# Stepwise design of a minibinder against a Parapedobacter ATPase

The target is a predicted ATPase from Parapedobacter.

Target sequence: MDVQLNKQAIVVTGGPGMGKTSLIEKLGQLGHTCIQESGRHIIQAELKSEGNRLPWADRQGFAEEMFNRAMADYKQALNNHVLTFFDRGLPDIIGYLVLCELPIPDSICSAAKTHRYHPQVFIAPPWHEIYVTDNERKQSFEEAEATYEVMVNVYTQLDYSLIEIPKMPIDERAEFIIEKCSQKNIRK

Starting binder sequence: MPQLLYQISIAIGEAIRAIRSSPGGGSPESKRIVRELKELLEIVRRLFRRAVRRELRRVLRKN

Here is the predicted structure of the unmutated complex.
Amino acid sequence: MDVQLNKQAIVVTGGPGMGKTSLIEKLGQLGHTCIQESGRHIIQAELKSEGNRLPWADRQGFAEEMFNRAMADYKQALNNHVLTFFDRGLPDIIGYLVLCELPIPDSICSAAKTHRYHPQVFIAPPWHEIYVTDNERKQSFEEAEATYEVMVNVYTQLDYSLIEIPKMPIDERAEFIIEKCSQKNIRK
Amino acid sequence: MPQLLYQISIAIGEAIRAIRSSPGGGSPESKRIVRELKELLEIVRRLFRRAVRRELRRVLRKN
């Protein structure tokens, strides 16, 4: 079994609505290389091509497309040689399939075991105080909490160590991540 | 099993919000019911965590 390890690939995971997307955007604004998760883009592309690999029509197909994109992003990052922040990783796809109670292909499990990110993974915790949105009906706080629990389990069982991102303003959260990456808690 | 427990947790959360937003949602009886639902939700969350752990252990093949 050939295992690839990219110690410069830093995953940020967690439930939806906990500031993860804004945090990735902030890291990009500060000049860091970031790879955003592709779910919205996949939906838009599939609708334009009149395909049906959508979360509401074919969840398995949607997960496969997320997998294809995540694999391409991982392979591209192997050549970057710079710290790269990933908005979710391959293990998140396994978590999605578990939450949906869908079959988890052996190929996805194998890829998650053999295509490794930095051993320390950042996770955004449930944070009720910031979860208040105009779009609350899209996802409830309970859904976000469940997603968090699944991601803790997936990453832990794949032998990653989770670093919880403190409940702080966005600038301080970004600074926390950067400080952890520089030397004291994440080793190259 | 994890999805069933997940759906139960969502339904409990919806019930809590519906009670709080209803006429009389601030009454002592409504607050008591919400408290009991929150206790049930915590139980369901613990069961959910265990079910997820078991399913992932099976799928990822215990080390």
């Amino acid at each position: 079994m050939d295992v690839q390890l990219n110690k410069q690939a830093i995953v940020v995971t967690g439930g939806p609505g906990m500031g993860k997307t804004s945090l990735i955007e902030k890291l990009g604004q500060l000049g860091h290389t970031c790879i955003q998760e592709s779910g919205r883009h996949i939906i838009q592309a599939e609708l334009k091509s009149e395909g049906n690999r959508l979360p509401w029509a074919d969840r398995q197909g949607f997960a496969e497309e997320m997998f294809n994109r995540a694999m391409a992003d991982y392979k591209q990052a192997l050549n970057n040689h710079v710290l790269t922040f990933f908005d979710r990783g391959l293990p998140d796809i396994i978590g999605y399939l578990v939450l949906c109670e869908l079959p988890i292909p052996d190929s996805i499990c194998s890829a998650a075991k053999t295509h490794r990110y930095h051993p320390q993974v950042f996770i955004a915790p449930p944070w009720h105080e910031i979860y208040v949105t105009d779009n609350e009906r899209k996802q409830s706080f309970e859904e976000a909490e469940a997603t968090y629990e699944v991601m803790v389990n997936v990453y832990t069982q794949l032998d990653y160590s989770l670093i919880e991102i403190p409940k702080m303003p966005i600038d301080e959260r970004a600074e926390f991540i950067i400080e952890k990456c520089s030397q004291k808690n994440i080793r190259k | 099993m994890p999805q069933l427990l997940y759906q139960i947790s969502i339904a409990i959360g919806e019930a809590i919000r519906a009670i709080r937003s209803s006429p009389g949602g601030g009454s002592p009886e409504s607050k008591r019911i919400v408290r009991e639902l929150k206790e049930l939700l915590e139980i369901v969350r613990r069961l959910f965590r265990r079910a997820v752990r078991r399913e992932l252990r099976r799928v990822l093949r215990k080390n």

Every structure and binding outcome here is computed, and none has been measured.

## Step 1: R20E and E36D

The binder's R20, in helix 1, and E36, in helix 2, make no lasting contact with the target. Do R20E and E36D together favour or disfavour predicted binding?

They do neither, so the starting design remains the baseline. The new side chains also stay clear of the target, which probably explains why even a reversed charge goes unnoticed.

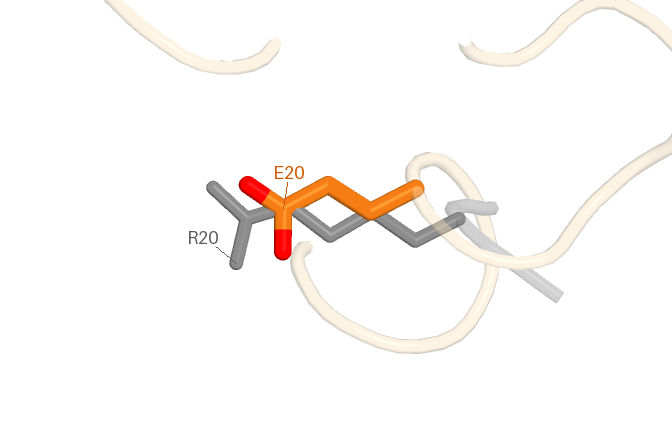
R20E, with the old side chain in gray and the new in orange; target residues, blue in other close-ups, are too distant to appear. Here and below, any dashes link polar atoms that lie close in one sampled model; the text follows the consensus of the predictions, so the two can differ.

## Step 2: P2I

P2, at the start of the binder's helix 1, has no regular partner on the target. How would P2I change the modelled engagement?

It strengthens predicted engagement, and P2I enters the baseline. I2 rests against the target's L99 and E101 and forms a backbone hydrogen bond with E101. The binder's Q3 gains hydrogen bonds to the same target residues, while its F48 loses contact with target E149. Proline lacks an amide hydrogen and constrains the chain, so isoleucine may help both by freeing the backbone and by adding nonpolar surface.

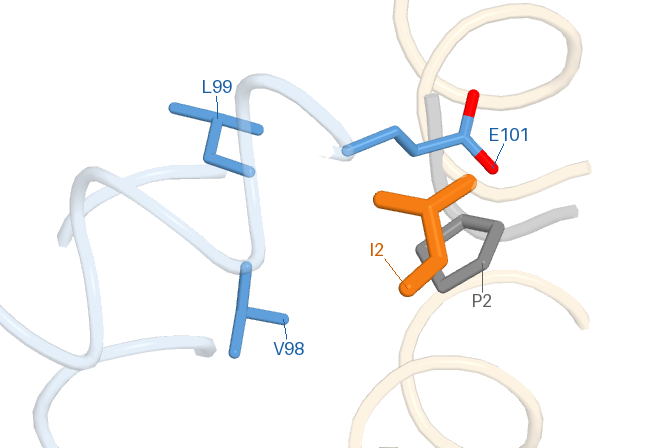
P2I beside the target's V98, L99 and E101.

## Step 3: R61G

R61 lies in the binder's C-terminal loop, without a consistent target contact. Could you say whether R61G is a favourable change for predicted binding?

It is predicted to be neutral and is not kept. G61 only grazes the target's Q157, and the binder's R53 and R57 lose their backbone hydrogen bonds to that residue. Those bonds appear dispensable here.

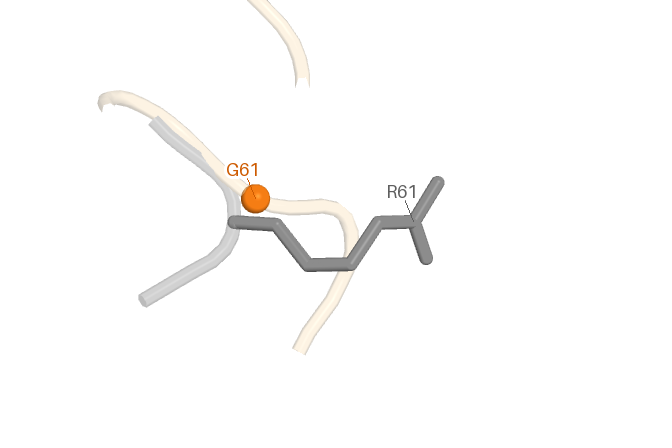
R61G, with no target residue near enough to be drawn.

## Step 4: R57K

In helix 2, the binder's R57 makes a backbone hydrogen bond to the target's Q157. Would the R57K variant be expected to bind less well than the baseline?

No, it is expected to bind about as well, and R57 stays. Lysine preserves the bond and the positive charge, and a main-chain interaction presumably cares little about so conservative a replacement.

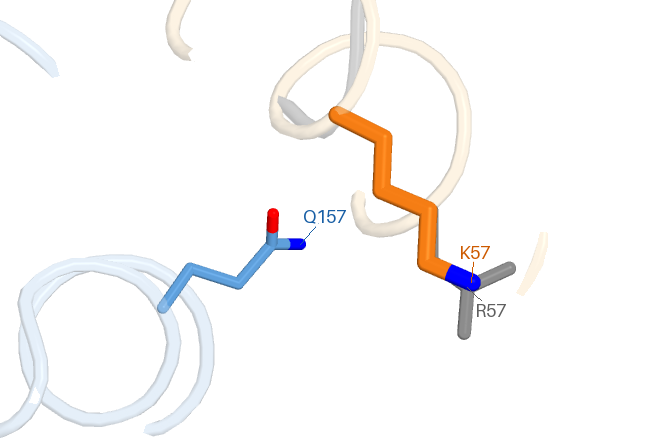
R57K next to the target's Q157.

## Step 5: Y6K and R45M

The binder's Y6, in helix 1, lies against the target's L99, E143 and A146, while its R45, in helix 2, forms a salt bridge with target E149. Do Y6K and R45M weaken the computed interaction?

No, the computed interaction tightens, and both join the baseline. K6 still touches the target's E143 and A146 and adds a salt bridge to E143, whereas M45 merely brushes target A146 and E149. Lysine plausibly suits this acidic patch, but neither replacement is tested alone, so the credit belongs to the pair.

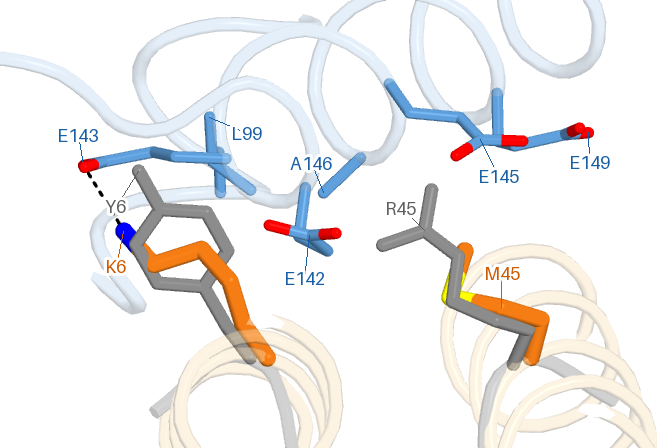
Y6K and R45M among the target's L99, E142, E143, E145, A146 and E149.

## Step 6: I10V

I10, in the binder's helix 1, leans on the target's E143. Does I10V favour or disfavour binding in the prediction?

It does neither, and the baseline keeps I10. Valine reaches the same glutamate, suggesting that isoleucine's extra carbon adds little.

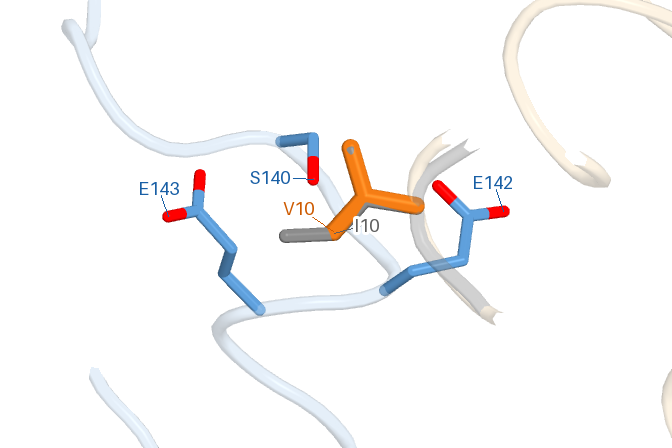
I10V near the target's S140, E142 and E143.

## Step 7: I2F and R49M

The binder's I2 contacts target L99 and E101, with a backbone hydrogen bond to the latter. Its R49, in helix 2, lies along target E149 in a salt bridge. How would I2F with R49M change predicted engagement?

The pair greatly weakens predicted engagement and is dropped. F2 keeps its hold on E101 but shifts from target L99 to V98. M49 touches the target's E149, V150 and N153 without the salt bridge. Other contacts rearrange, with the binder's K6, F48 and V52 leaving target A146, L99 and N153, respectively. The bulky ring, the missing charge pair or both could be responsible.

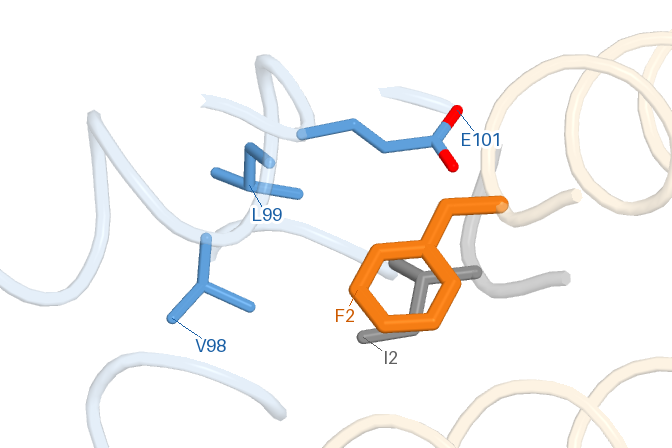
I2F beside the target's V98, L99 and E101.

## Step 8: G13E

G13, in the binder's helix 1, is just within reach of the target's E142. Is G13E a favourable change for modelled binding?

No, it is predicted to be strongly unfavourable, and glycine stays. E13 presses against the target's E142 and brings its negative charge close to both E142 and E145. Repulsion is the likely cause, perhaps compounded by crowding where there was no side chain.

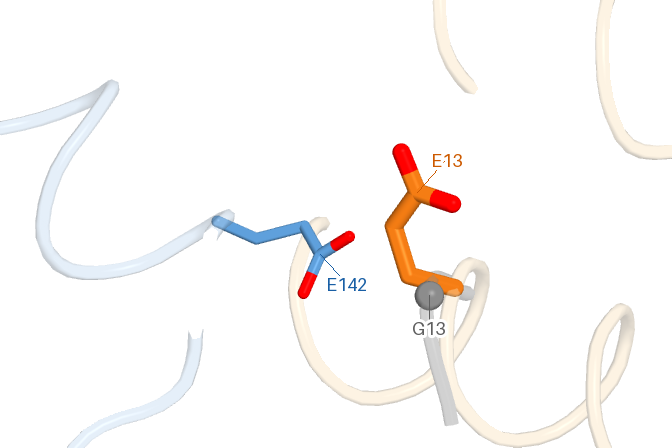
G13E facing the target's E142.

## Step 9: R57L and L60R

Late in helix 2, the binder's R57 and L60 make backbone hydrogen bonds to target Q157 and K113, respectively, and L60 nestles among target C109, K113 and L158. Would a variant with R57L and L60R be expected to bind less well than the baseline?

Yes, it is predicted to bind less well, and neither is kept. R60 gives up the leucine's contacts for a hydrogen bond to target Q157. L57 touches that glutamine, but the backbone bonds to it from binder positions 57 and 53 disappear. Since step 3 loses those bonds harmlessly, the vacated, largely nonpolar patch is the likelier cause, though L60R is not isolated.

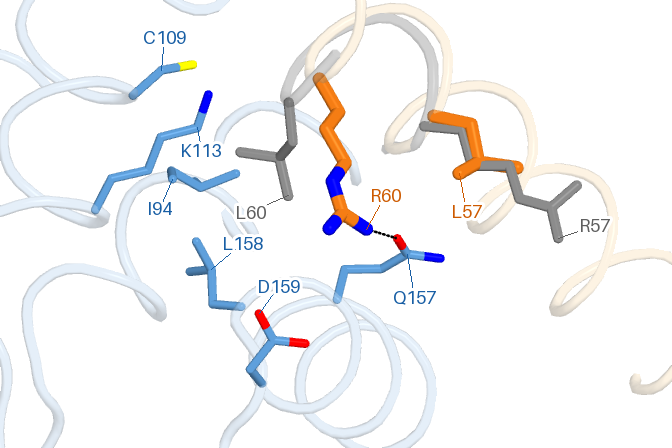
R57L and L60R with the target's I94, C109, K113, Q157, L158 and D159.

## Step 10: Q3V and E55R

The binder's Q3, in helix 1, touches target C100 and E101 and hydrogen-bonds to L99 and E101. Its E55, in helix 2, rests on target V98. Do Q3V and E55R weaken the predicted interaction?

No, the predicted interaction is essentially unaffected, and the baseline stands. V3 keeps the glutamine's contacts except the bond to L99, while R55 meets target I104 and bonds to the backbone of target L102. The binder's I2 and F48 part from L99, and its K6 fits less closely against target E143. Gains may offset losses, or all may be minor.

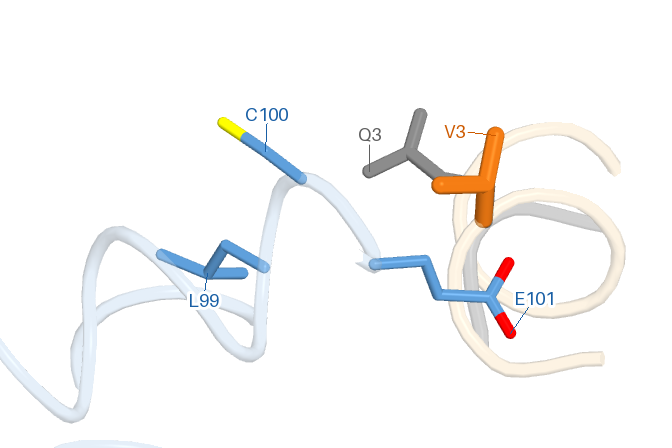
Q3V by the target's L99, C100 and E101.

## Step 11: Q3V

The binder's Q3 again starts in contact with the target's L99, C100 and E101. Does Q3V alone favour or disfavour computed binding?

It does neither in the computation and is set aside. V3 retains only its contact and backbone bond with E101, and the binder's I2, K6 and F48 loosen as in step 10. These losses apparently need no compensation from E55R.

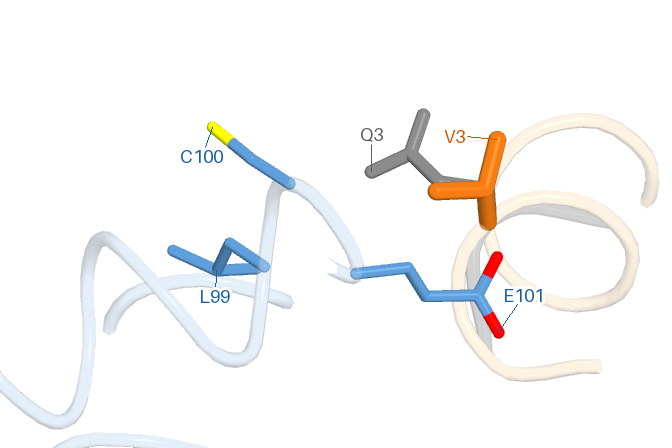
Q3V alone, with the target's L99, C100 and E101.

## Step 12: S9A

S9, in the binder's helix 1, skims the target's E142. How would S9A change modelled engagement?

It leaves modelled engagement unchanged, so S9 remains. Alanine makes equally faint contact, and the binder's L41 now meets E142. The serine hydroxyl seems to contribute little.

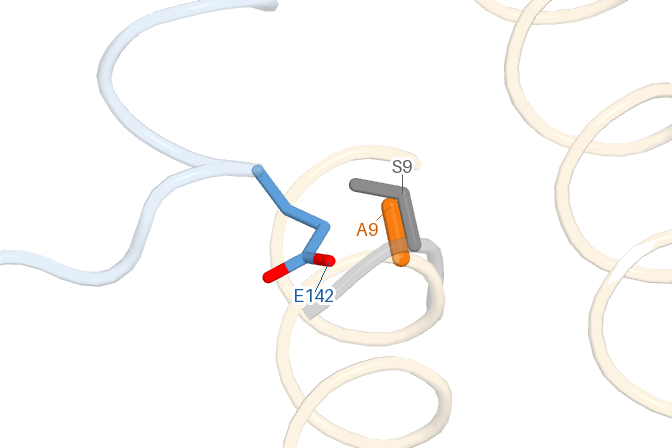
S9A near the target's E142.

## Step 13: S9A and R61G

The binder's S9 hardly reaches target E142, and its loop residue R61 has no lasting partner. Could you say whether combining S9A and R61G is favourable for predicted binding?

The prediction is neither favourable nor harmful, and the pair is not adopted. A9 stays marginal and G61 has no regular contact. The binder's L56 gains target Q157, while its I2 loses target L99. Both replacements are probably too peripheral to matter, even together.

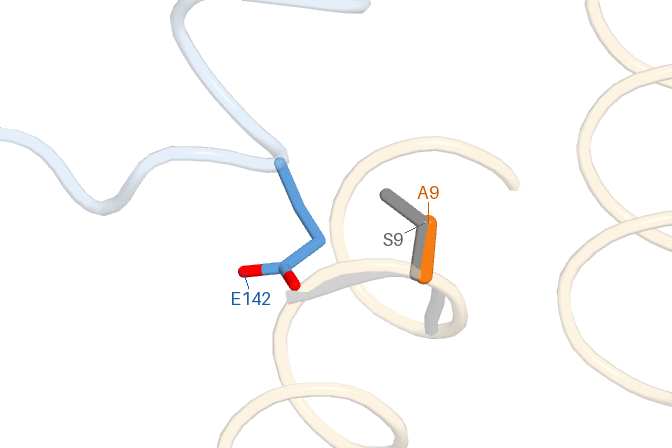
S9A in the paired variant, beside the target's E142.

## Step 14: E55R

The binder's E55 sits against the target's V98. Would the variant with E55R alone be expected to bind less well than the baseline?

No, it is expected to bind about as well, and E55 stays. R55 trades that contact for a hydrogen bond to the backbone of target L102, and the binder's I2 and F48 move off target L99. This position seems to tolerate either charge.

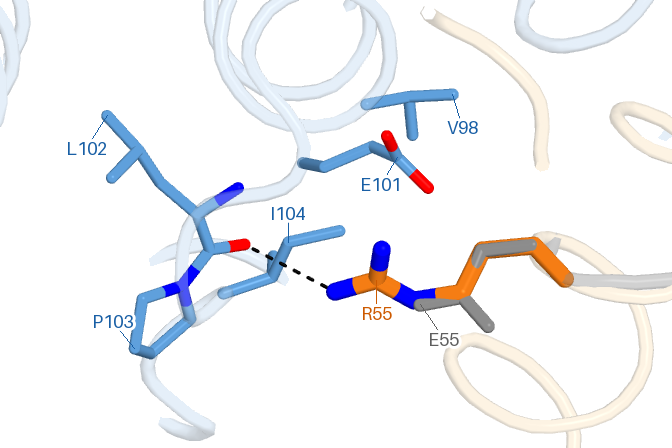
E55R with the target's V98, E101, L102, P103 and I104.

## Step 15: Q3S

The binder's Q3 spans the target's L99, C100 and E101. Does Q3S weaken the modelled interaction?

No, the modelled interaction is much the same, and Q3 is retained. Serine touches only E101 and makes neither of the glutamine's hydrogen bonds, while the binder's I2, K6 and F48 loosen as they do with valine. The bonds at position 3 therefore look optional.

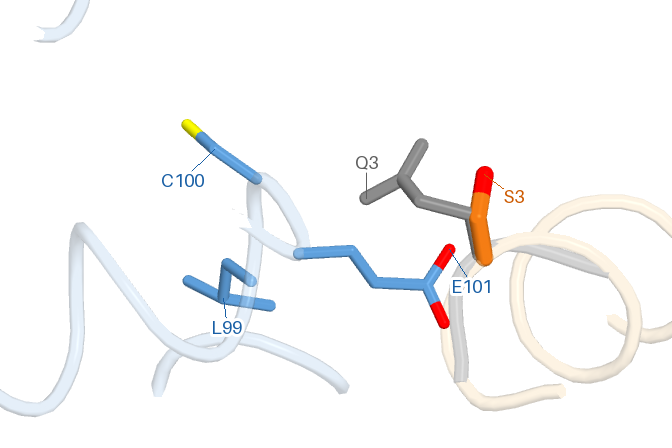
Q3S beside the target's L99, C100 and E101.

## Step 16: I10V and M45F

The binder's I10 rests on target E143, and its M45 lightly brushes target A146 and E149. Do I10V and M45F together favour or disfavour predicted binding?

They do neither, leaving the baseline as it is. V10 keeps its partner, F45 spreads over the target's E142, E145 and A146, and the binder's L41 reaches E142. However, the binder's K6 loses its salt bridge to E143. The added contact may balance that loss, or a ring may simply gain little on so acidic a surface.

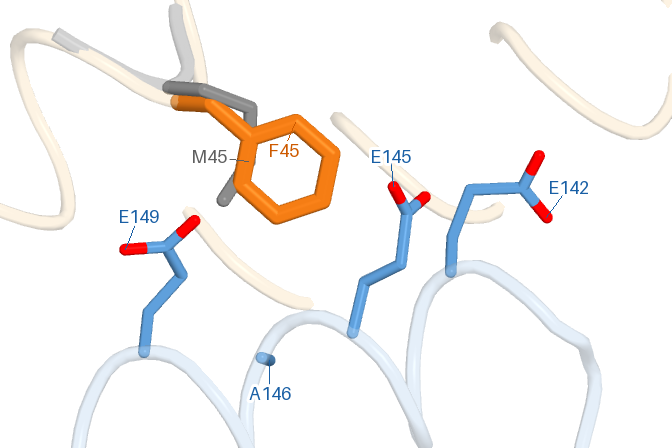
M45F over the target's E142, E145, A146 and E149.

## Step 17: F48R

F48, in the binder's helix 2, sits among the target's L99, A146, E149 and V150. How would F48R change computed engagement?

It weakens computed engagement, and F48 stays. R48 keeps A146 and forms a salt bridge with E149, but loses L99 and V150. A new charge pair apparently cannot make up for a ring covering this nonpolar part of the target.

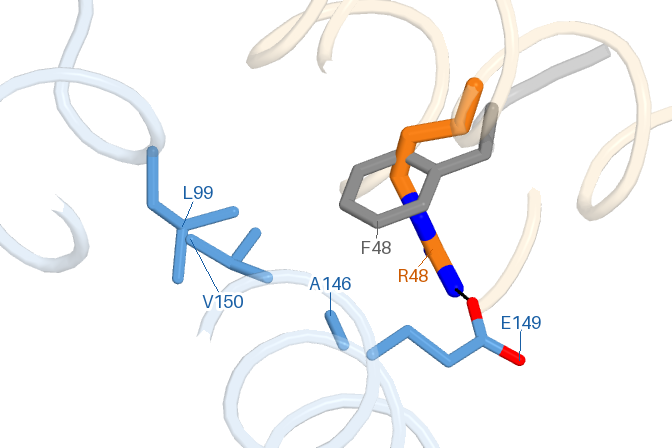
F48R among the target's L99, A146, E149 and V150.

## Step 18: I2K and S9K

In helix 1, the binder's I2 lies against target L99 and E101, while its S9 only skirts target E142. Are I2K and S9K together favourable for predicted binding?

No, they are predicted to be strongly unfavourable and are discarded. K2 keeps the backbone bond to E101 but lies against target V98 instead. K9 touches E142 and forms a salt bridge with target E145, and the binder's F48 loses L99. Placing a charge beside nonpolar target residues may be costly, but neither lysine is tested alone, and the contacts do not readily explain so large a drop.

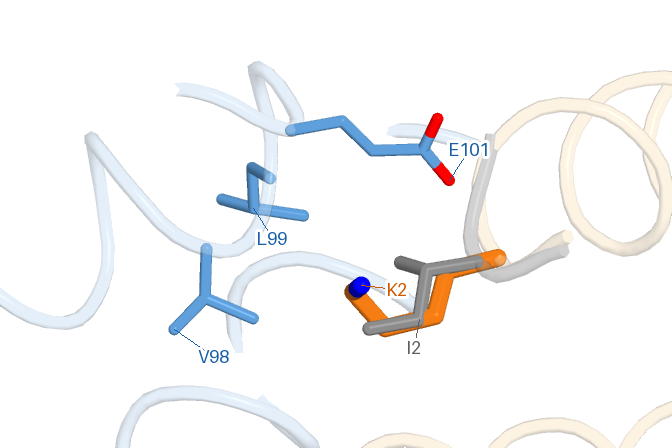
I2K beside the target's V98, L99 and E101.

## Which design comes out best?

The baseline from step 5, carrying P2I, Y6K and R45M, is the overall best. It is predicted to bind far better than the starting design, and its interface is modelled with confidence.

Final binder sequence: MIQLLKQISIAIGEAIRAIRSSPGGGSPESKRIVRELKELLEIVMRLFRRAVRRELRRVLRKN

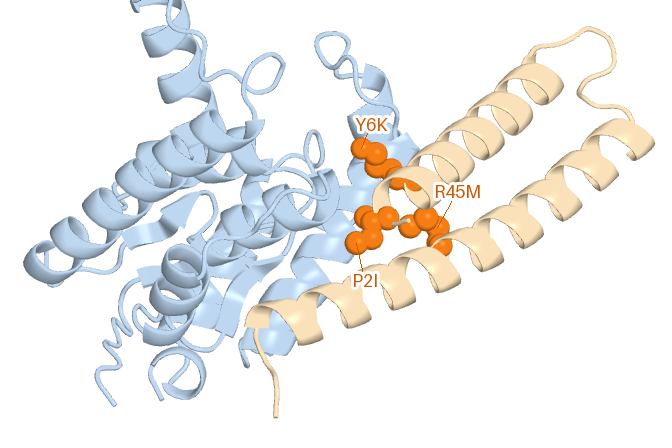
The final complex, with the target in pale blue, the binder in pale orange and the side chains that differ from the start as orange spheres.

## What does this target want from a binder?

The predictions favour a nonpolar face on binder helix 2. F48 covers the target's L99, A146 and V150, and L60 meets its C109 and L158. The binder's V52, L56 and V59 fill the stretch between, though they are never varied. At binder position 2, beside target L99 and E101, isoleucine is preferred to proline. Its contact with L99 is unlikely to be the whole reason, since several neutral variants lose it.

Near the target's glutamates, the favoured design pairs binder K6 with E143, R17 with E142 and R49 with E149. The predicted benefit of K6 is seen only alongside M45, and extra salt bridges do not guarantee a gain. Binder positions 3, 10, 55 and 61 tolerate the replacements tried.

The predictions argue against glutamate at binder position 13, where glycine fits beside target E142, and against arginine in place of F48. With less certainty, because the replacements come in pairs, they also discourage phenylalanine or lysine at position 2, lysine at 9, methionine at 49 and arginine at 60.